# A nanobody against a Pseudomonadota arylesterase

Target arylesterase: MFLKTSDAELLVTSYGDSPRTIVAHGGWVGSGELWAAPFERLSQSWRTVTYDHRGTGATRHSAPAITFDLLVGDLFRVLDALNIDTCVLAAESMGAMVALEAALRHPERFTGLVIVGGRYSGARTPARDRLVAGCRADFRATMEAFVNACTPEADCEAERAWGKLIVNRSNAVEAVQLMECVDGVDLESRLASITLPTLVLHGRQDVIAPLASSERLVELVAGSKLVVAEDAGHVPTVTRPNWVASEINAFFATPA

Starting nanobody, numbered sequentially along the chain: DVQLVESGGGVVQPGGSLRLSCVASGYLSDLLVVGWYRQAPGKEREKVAHIYLFGDIDYADSAKGRFTISRDESKNTVYLQMNSLRPEDTAAYYCRALTFLTFRDYWGQGTLVTVSS

A model of the two together, with the target as the first chain:
């Protein structure tokens, strides 16, 4: 369905009829489609909700720029429109900043967190500036190179091709706005105040977000658990969907 | 084409310090990873420290708390400050840069560090 807000039409996809709900946020330019495969598996025991955030997938918006506050606000607009009082909130990569900020603002809306290959700082680097410049110069080539870097796994050509289709639904202008909207965001000093059950998933082969970032998150968030896939890269939601779904089910095992 | 040149290696007593430098002769702004590896005689090359695309830093367990990686973008240089050196840190140290747009893996020629009395 398309959820209409004052300045956006958000594509929202939901499956399953369980009383417990899991909601996912995509990554940088990775739409809700990043979560399609693991959520297909989870829909047997969860109400699954994904949506395309501004600048990704099928979502359209009229804001003059994409801001971090708009991304966080849209999450709550989706929860409210679907009458979701509480949920487990899942996020990947840069989307982890949106999810963690949401949990810091309104912890009462969440029963747990799932963070995959997450980042907690919008520090600006020359390498990030080069990625932005690449997007402006040749968006498709830059996105395909970025997806190749995200997916180092052997024998994942189909998953890699799918990832390229996902990111190519975005465009240079909005991809740059998404990257720039987290400039200066720094959550690390606030993470210790999170008391939600938190599952942290990370691929050992990840060259985008180091495993050390996830190790730091579990040091700061009491009761969190880190699980590492030795043969996965930056996007195990795409390349290792069975593992992601299995770890989520195990961590949030159904109460008696 | 990018060339990486390490310097700063040498002989030092246990407990001493060295600062390694890696200067790039080309532009390194499209990096996935830049950092340091080492190879002791008869052993496999191992990671020491990395700086990632978004500025995050990762250390091997053997380096954590004793070594510090940093980058001076104005000099196109990556540093490894090594403190509290031990004999087992004796190795050839290599600078590495992995780019993403061209997916090229560049290695320096190495600089030797010897920790002995």
């Amino acid at each position: 369905m398309f959820l209409k807000t004052s300045d956006a039409e958000l594509l929202v996809t939901s499956y399953g009829d369980s009383p417990r709900t899991i909601v996912a946020h995509g990554g940088w330019v990775g739409s809700g489609e990043l979560w399609a495969a693991p959520f297909e598996r989870l829909s047997q025991s969860w109400r699954t909700v994904t949506y395309d955030h501004r600048g990704t997938g099928a979502t359209r918006h009229s804001a003059p720029a994409i801001t971090f506050d708009l991304l966080v606000g849209d999450l709550f607009r989706v929860l409210d429109a679907l009458n979701i009082d509480t949920c487990v909130l899942a996020a990947e990569s840069m989307g982890a900043m949106v999810a963690l900020e949401a949990a810091l603002r309104h912890p009462e809306r969440f029963t747990g967190l799932v963070i995959v290959g997450g980042r907690y700082s919008g520090a600006r680097t020359p390498a990030r500036d080069r990625l932005v410049a690449g997007c402006r110069a040749d968006f498709r080539a830059t996105m395909e190179a970025f997806v190749n870097a995200c997916t180092p796994e052997a024998d994942c050509e189909a998953e890699r091709a799918w990832g390229k289709l996902i990111v190519n639904r975005s465009n240079a202008v909005e991809a740059v706005q998404l990257m720039e909207c987290v400039d200066g965001v720094d959550l690390e000093s606030r993470l210790a105040s999170i008391t939600l059950p938190t599952l942290v998933l990370h691929g050992r082969q990840d060259v985008i977000a180091p495993l050390a970032s996830s190790e730091r998150l579990v040091e700061l968030v009491a009761g969190s658990k880190l699980v590492v896939a030795e043969d996965a890269g930056h996007v195990p939601t795409v390349t290792r969907p069975n593992w992601v779904a299995s770890e989520i089910n195990a961590f949030f095992a159904t109460p008696a | 084409d990018v060339q990486l040149v390490e310097s700063g290696g040498g002989v030092v007593q246990p407990g001493g310090s060295l600062r390694l430098s890696c200067v790039a002769s080309g532009y390194l702004s499209d990096l996935l990873v830049v950092g340091w590896y080492r190879q002791a005689p008869g052993k496999e090359r191992e990671k020491v420290a990395h700086i990632y695309l978004f500025g995050d830093i990762d250390y091997a367990d053997s380096a954590k708390g004793r070594f510090t990686i940093s980058r001076d973008e104005s000099k196109n240089t990556v540093y490894l400050q090594m403190n509290s050196l031990r004999p087992e840190d004796t190795a050839a140290y290599y600078c590495r840069a992995l780019t993403f747009l061209t997916f090229r893996d560049y290695w320096g020629q190495g600089t030797l560090v010897t920790v002995s009395s």

All structures and outcomes here are predicted by computation, and none has been measured.

## 1. Leucine 101 to arginine

Changing leucine 101 to arginine in the binder's CDR3 is predicted to boost binding greatly. Leu101 rests against target Thr142, whereas Arg101 forms a hydrogen bond with it. The neighbouring binder residue Phe100, already on target Leu131, gains contacts with Thr142, Ala145 and Phe146.

A long side chain with a polar tip can engage a threonine as leucine cannot. The benefit probably comes from both that bond and the fuller seating of the adjacent ring. This mutant becomes the parent.

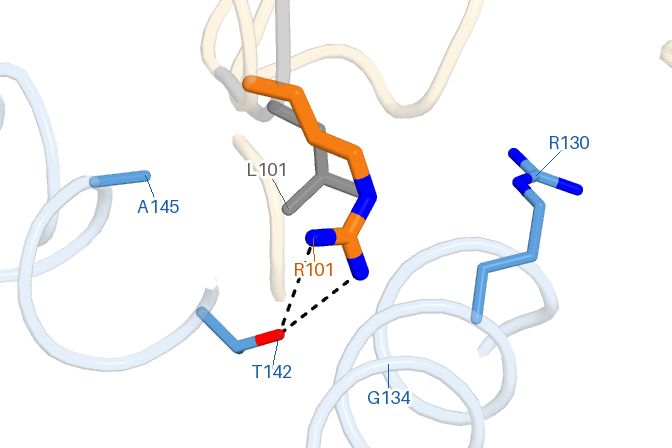
Leucine 101 to arginine, with the old side chain in gray, the new one in orange, and target Arg130, Gly134, Thr142 and Ala145 in blue. The close-ups each come from a single predicted structure, whose polar contacts are dashed; the text counts only contacts that most of the models share.

## 2. Positions 32, 56 and 98

With leucine 32 to lysine, aspartate 56 to arginine and leucine 98 to isoleucine, the mutant is far inferior by the score. In the parent, these residues touch target Ala149, Pro210 and Val207, respectively.

The mutant has no reliable placement on the target, so any explanation rests on the parent's contacts. Lysine brings charge to a nonpolar contact, and the new arginine may be repelled by nearby target Arg119. None of the changes is kept.

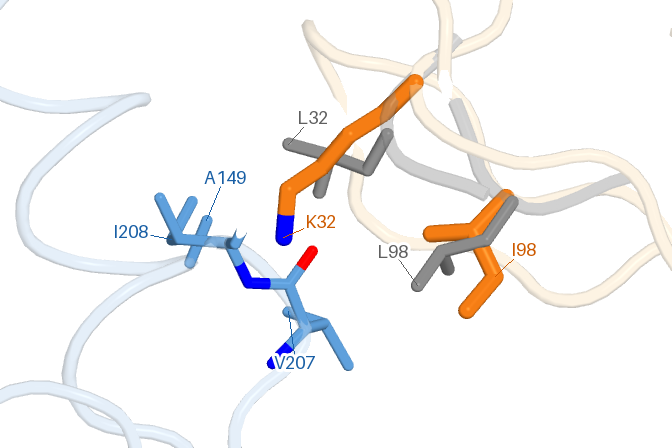
Leucine 32 to lysine and leucine 98 to isoleucine, overlaid on the parent's pose beside target Ala149, Val207 and Ile208.

## 3. Positions 33, 56 and 101

Valine 33 to tyrosine, aspartate 56 to histidine and arginine 101 to threonine together are predicted to diminish binding sharply. The parent's Val33 lies on target Val207, its Asp56 on target Pro210, and its Arg101 bonds to target Thr142.

No dependable complex emerges. Tyrosine may be too large for the valine's space, and threonine may be too short to replace the arginine's bond. The parent stays.

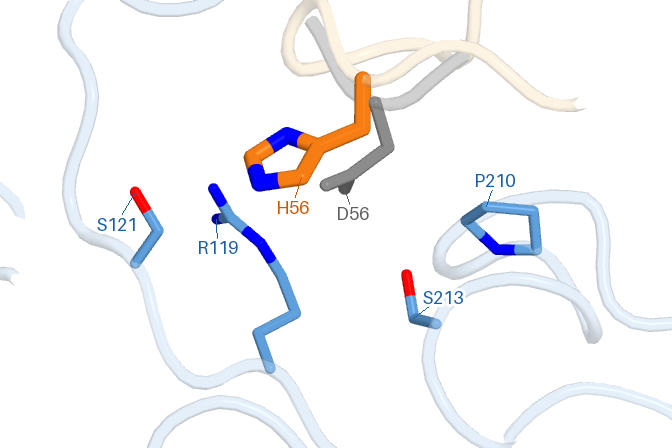
Aspartate 56 to histidine, superimposed on the parent's pose near target Arg119, Ser121, Pro210 and Ser213.

## 4. Positions 52, 56 and 98

This mutant combines tyrosine 52 to phenylalanine, aspartate 56 to asparagine and leucine 98 to isoleucine, and the modelled interface deteriorates severely. In the parent, these residues collectively cover target Val207 and Pro210; the mutant's contacts are uncertain.

Each change looks conservative: one removes a hydroxyl, one removes a charge, and one moves a branch. Their joint cost suggests that this target loop is sensitive to fine chemical detail, though the responsible change is unknown. All are discarded.

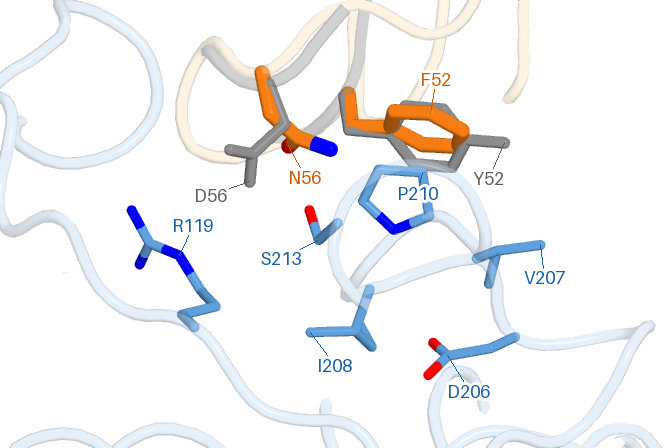
Tyrosine 52 to phenylalanine and aspartate 56 to asparagine, overlaid on the parent's pose with target Arg119, Asp206, Val207 and Pro210.

## 5. Positions 30, 31 and 54

Aspartate 30 to glutamate, leucine 31 to alanine and phenylalanine 54 to methionine give a mutant that is much inferior by the score. The parent's Asp30 forms a salt bridge with target Arg130, and its Leu31 grazes target Ala127. Its Phe54 sits among target Arg119, Arg128, Leu131, Met179 and Ile208.

The mutant cannot be positioned with confidence. Flexible methionine may fill that pocket less well than a flat ring, while the longer glutamate may misalign the salt bridge. The parent is retained.

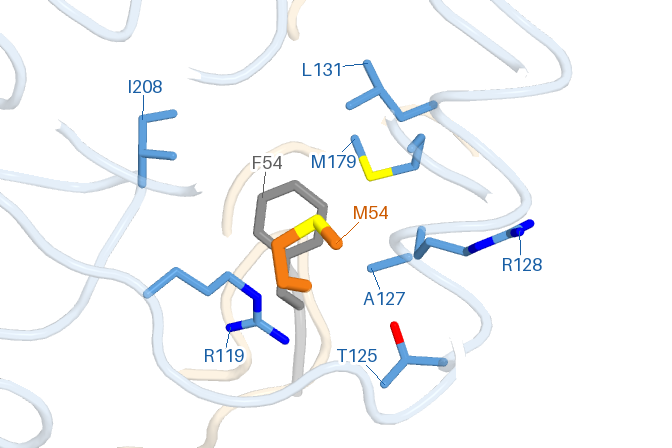
Phenylalanine 54 to methionine among target Arg119, Arg128, Leu131, Met179 and Ile208.

## 6. Positions 30, 52 and 103

Changing aspartate 30 to serine, tyrosine 52 to tryptophan and phenylalanine 103 to isoleucine is predicted to diminish binding greatly. Serine lacks the charge that pairs with target Arg130. Tryptophan may crowd target Val207 and Pro210, and isoleucine removes the ring that lies on target Ala149.

With the binding geometry unresolved, these remain possible causes only. The parent is unchanged.

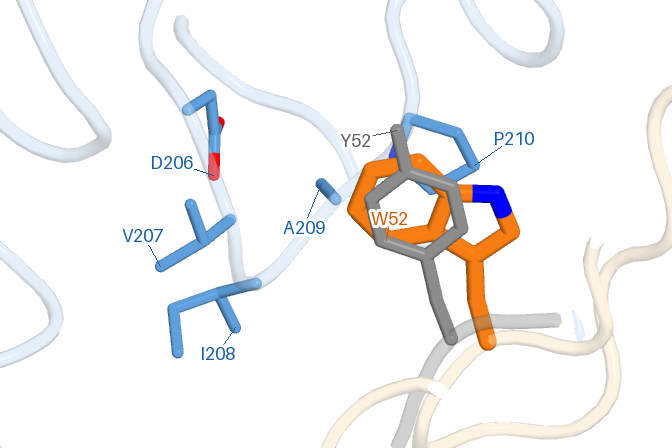
Tyrosine 52 to tryptophan beside the target segment from Asp206 to Pro210.

## 7. Positions 54, 101 and 103

After phenylalanine 54 to glutamate, arginine 101 to leucine and phenylalanine 103 to leucine, the modelled interface deteriorates drastically. No trustworthy arrangement is found, and the changes are dropped.

Target Arg119 and Arg128 might seem to invite an acid at binder position 54, but the pocket also contains Leu131, Met179 and Ile208, among which a charge is probably costly to bury. The other changes remove the side chain that bonds to target Thr142 and shrink the one on target Ala149.

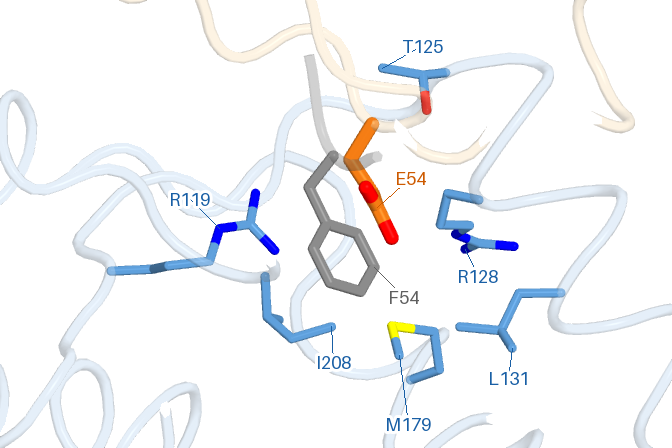
Phenylalanine 54 to glutamate, placed on the parent's pose among target Arg119, Arg128, Leu131, Met179 and Ile208.

## 8. Positions 33 and 54

Valine 33 to isoleucine with phenylalanine 54 to leucine is superior by the score. Binder Ile33 keeps the contact with target Val207. Binder Leu54 retains target Arg119, Arg128, Leu131 and Met179, loses Ile208, and makes a backbone hydrogen bond to Thr125. Next to it, binder Leu53 leaves target Ala127.

Isoleucine may fit the target valine more snugly, or the smaller leucine may let the backbone settle; the pair does not separate these effects. Both changes pass into the new parent.

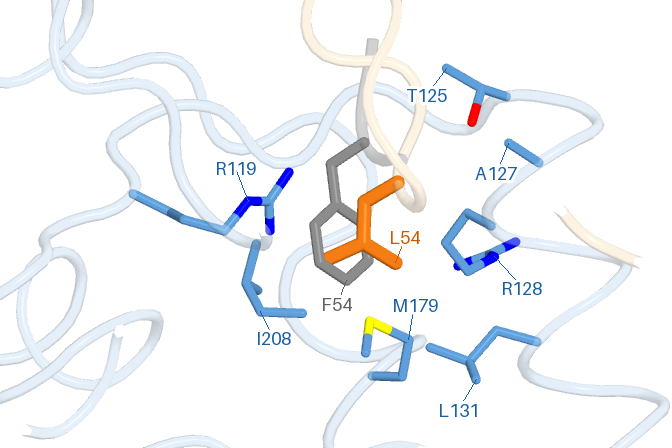
Phenylalanine 54 to leucine with target Arg119, Thr125, Arg128, Leu131, Met179 and Ile208.

## 9. Positions 53, 54 and 99

Leucine 53 to phenylalanine, leucine 54 to phenylalanine and threonine 99 to serine are predicted to diminish binding steeply. In this parent, Leu53 touches target Phe146, Leu54 occupies the pocket, and Thr99 has no persistent target contact.

The mutant's position is too uncertain to read new contacts from. Adjacent aromatic rings may overfill the space available to CDR2. The parent stands.

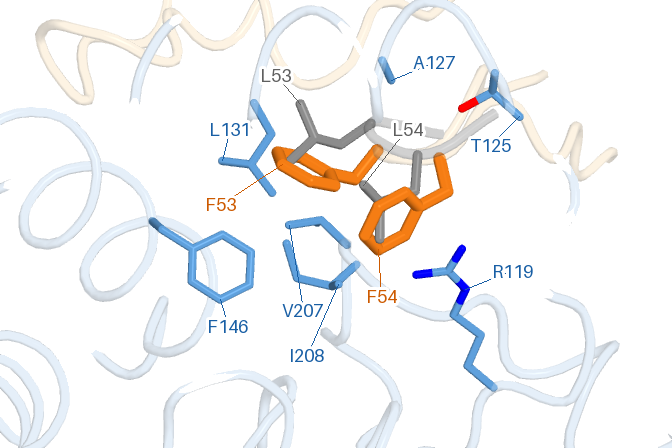
Leucines 53 and 54 to phenylalanine near target Arg119, Thr125, Leu131, Phe146 and Ile208.

## 10. Positions 31, 54 and 99

With leucine 31 to phenylalanine, leucine 54 to phenylalanine and threonine 99 to serine, the modelled interface improves. Binder Phe54 regains target Ile208. Binder Phe31 brushes target Ala127, where the leucine had no lasting contact, and position 99 still has none.

Elsewhere, binder Ser29 meets target Pro126, and binder Leu53 recovers target Ala127 and a backbone hydrogen bond to Thr125. Salt bridges from binder Asp56 to target Arg119 and from binder Glu73 to target Arg130 disappear, as does a potentially repulsive approach of binder Arg71 to that same Arg130.

Better packing and less repulsion plausibly outweigh the lost bridges. Mutant 9 shares the changes at 54 and 99, so the contrast lies in keeping Leu53, adding Phe31, or both. All three changes are carried forward.

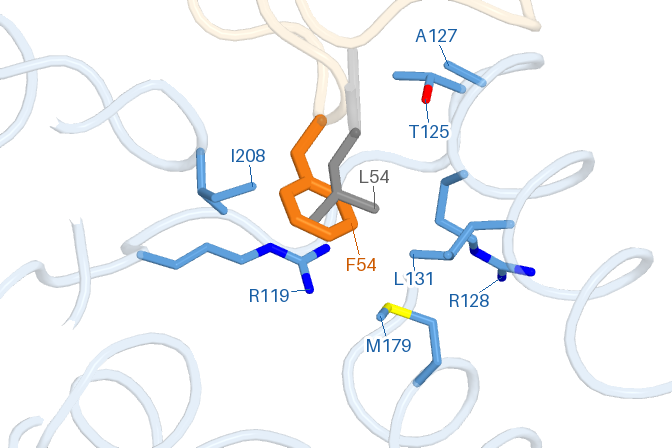
Leucine 54 to phenylalanine surrounded by target Arg119, Arg128, Leu131, Met179 and Ile208.

## 11. Positions 29, 53 and 101

The mutant bearing serine 29 to alanine, leucine 53 to phenylalanine and arginine 101 to leucine is inferior by the score. Binder Ala29 keeps target Pro126 and adds Arg130, while binder Phe53 keeps the leucine's contacts and adds target Leu131. Binder Leu101, however, only skims target Ala145, and the hydrogen bond to Thr142 is gone.

The lost bond may matter, and the added contacts need not be favorable. The parent is kept.

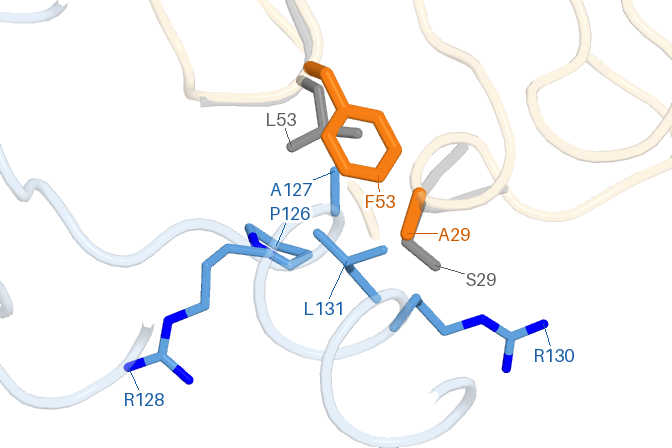
Leucine 53 to phenylalanine and serine 29 to alanine along target Pro126, Ala127, Arg130 and Leu131.

## 12. Aspartate 56 to glutamate

Aspartate 56 to glutamate leaves predicted binding essentially unchanged. Either acid rests on target Pro210, although binder Phe54 loses touch with target Ile208 in the mutant. The extra methylene appears to be tolerated without offering anything new, so the parent keeps Asp56.

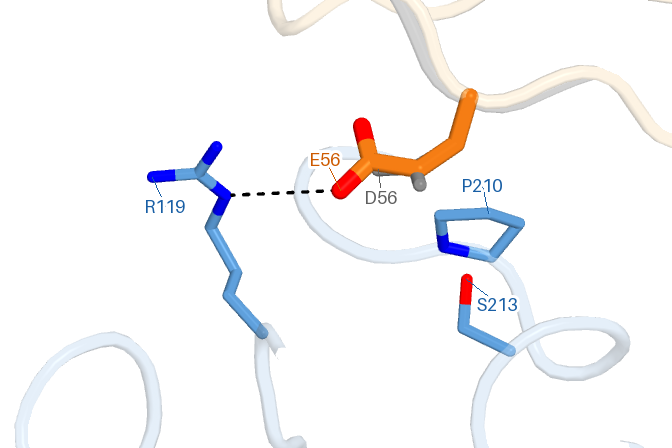
Aspartate 56 to glutamate beside target Arg119, Pro210 and Ser213.

## 13. Leucine 53 to phenylalanine

Made alone, leucine 53 to phenylalanine is predicted to diminish binding. The backbone hydrogen bond to target Thr125 and the contact with Ala127 persist, and the ring also reaches target Leu131.

The contacts do not explain the decline, though an awkward fit against the helix is plausible. This change may therefore also have contributed to the losses in mutants 9 and 11. Leu53 remains.

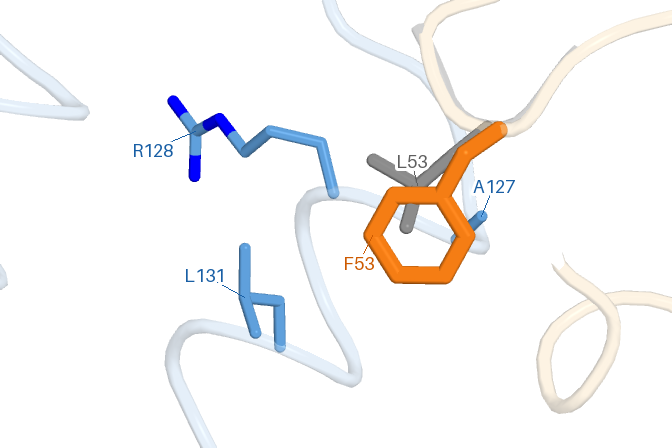
Leucine 53 to phenylalanine against target Ala127, Arg128 and Leu131.

## 14. Leucine 53 to histidine

On changing leucine 53 to histidine, the modelled interface deteriorates greatly. The parent's leucine lies on target Ala127 and bonds through its backbone to target Thr125, but the mutant has no well-defined bound position.

Histidine is both planar and polar. Taken with the phenylalanine result, this suggests a site that disfavors rings, and polar ones especially. The leucine is retained.

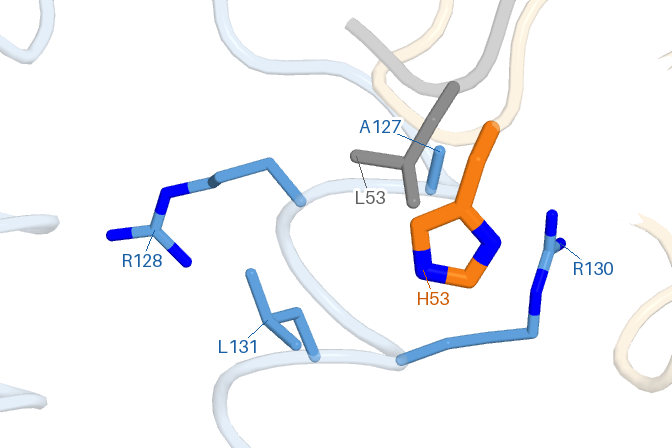
Leucine 53 to histidine near target Ala127, Arg128, Arg130 and Leu131.

## 15. Positions 32, 58 and 98

Leucine 32 to tyrosine, aspartate 58 to glutamine and leucine 98 to isoleucine make the binder far inferior by the score. The parent's residues touch target Ala149, Ala212 and Val207, respectively; their replacements cannot be located reliably.

Larger side chains may not fit against the two alanines. Every mutant containing Ile98 fares badly, but always alongside other changes, so its own effect is unproven. Nothing is adopted.

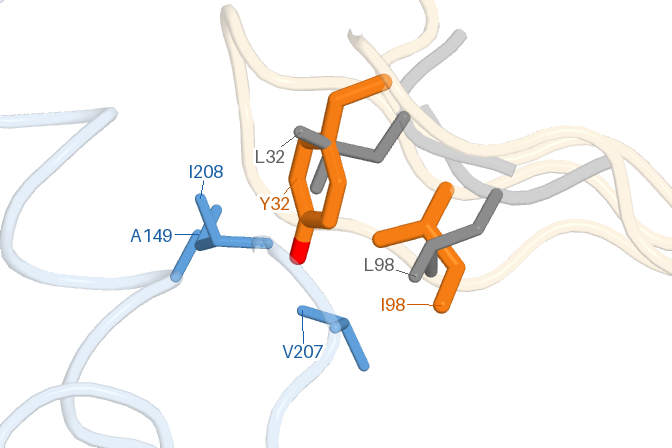
Leucine 32 to tyrosine and leucine 98 to isoleucine with target Ala149, Val207 and Ile208.

## 16. Positions 58 and 103

Pairing aspartate 58 to glutamine with phenylalanine 103 to arginine is predicted to diminish binding severely. The parent's Asp58 touches target Ala212, and its Phe103 spans target Ala149, Pro152 and Val207.

The mutant yields no convincing complex. Arginine probably suits that nonpolar patch poorly, although the glutamine, shared with mutant 15, may also contribute. The parent stays.

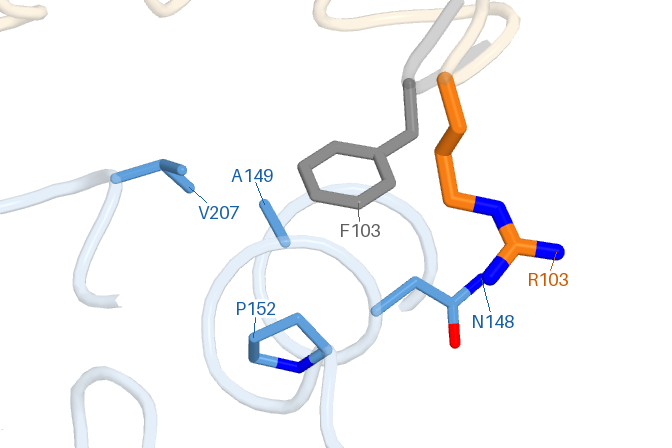
Phenylalanine 103 to arginine beside target Asn148, Ala149, Pro152 and Val207.

## The resulting design

The best design is mutant 10, far superior to the start by the score. It carries leucine 31 to phenylalanine, valine 33 to isoleucine, threonine 99 to serine and leucine 101 to arginine, and its interface is predicted with confidence.

Final sequence: DVQLVESGGGVVQPGGSLRLSCVASGYLSDFLIVGWYRQAPGKEREKVAHIYLFGDIDYADSAKGRFTISRDESKNTVYLQMNSLRPEDTAAYYCRALSFRTFRDYWGQGTLVTVSS

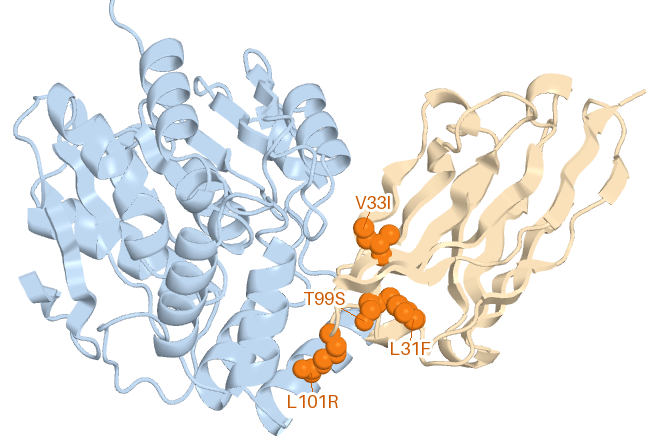
The final complex, with the target in pale blue, the binder in pale orange and the side chains that differ from the start as orange spheres.

## What this target wants from a binder

The predictions favor closely fitted nonpolar side chains. Binder position 54 takes phenylalanine or leucine in the pocket formed by target Arg119, Arg128, Leu131 and Met179. Binder Phe100 covers target Leu131, Thr142, Ala145 and Phe146. Binder Leu32, Ile33, Tyr52, Leu98 and Phe103 share the surface of target Ala149, Pro152, Val207 and Pro210.

The favored polar contacts are binder Arg101 to target Thr142, the only gain traced to a single change, binder Asp30 to target Arg130, and the CDR2 backbone to target Thr125. Either acid serves at binder position 56.

The clearest thing to avoid is a ring at binder position 53, where leucine is preferred even to a residue that touches more of the target. Combined changes also argue, less decisively, against charge at positions 32, 54 and 103, larger rings at 32, 33 and 52, isoleucine at 98, and removal of the acids at 30, 56 and 58.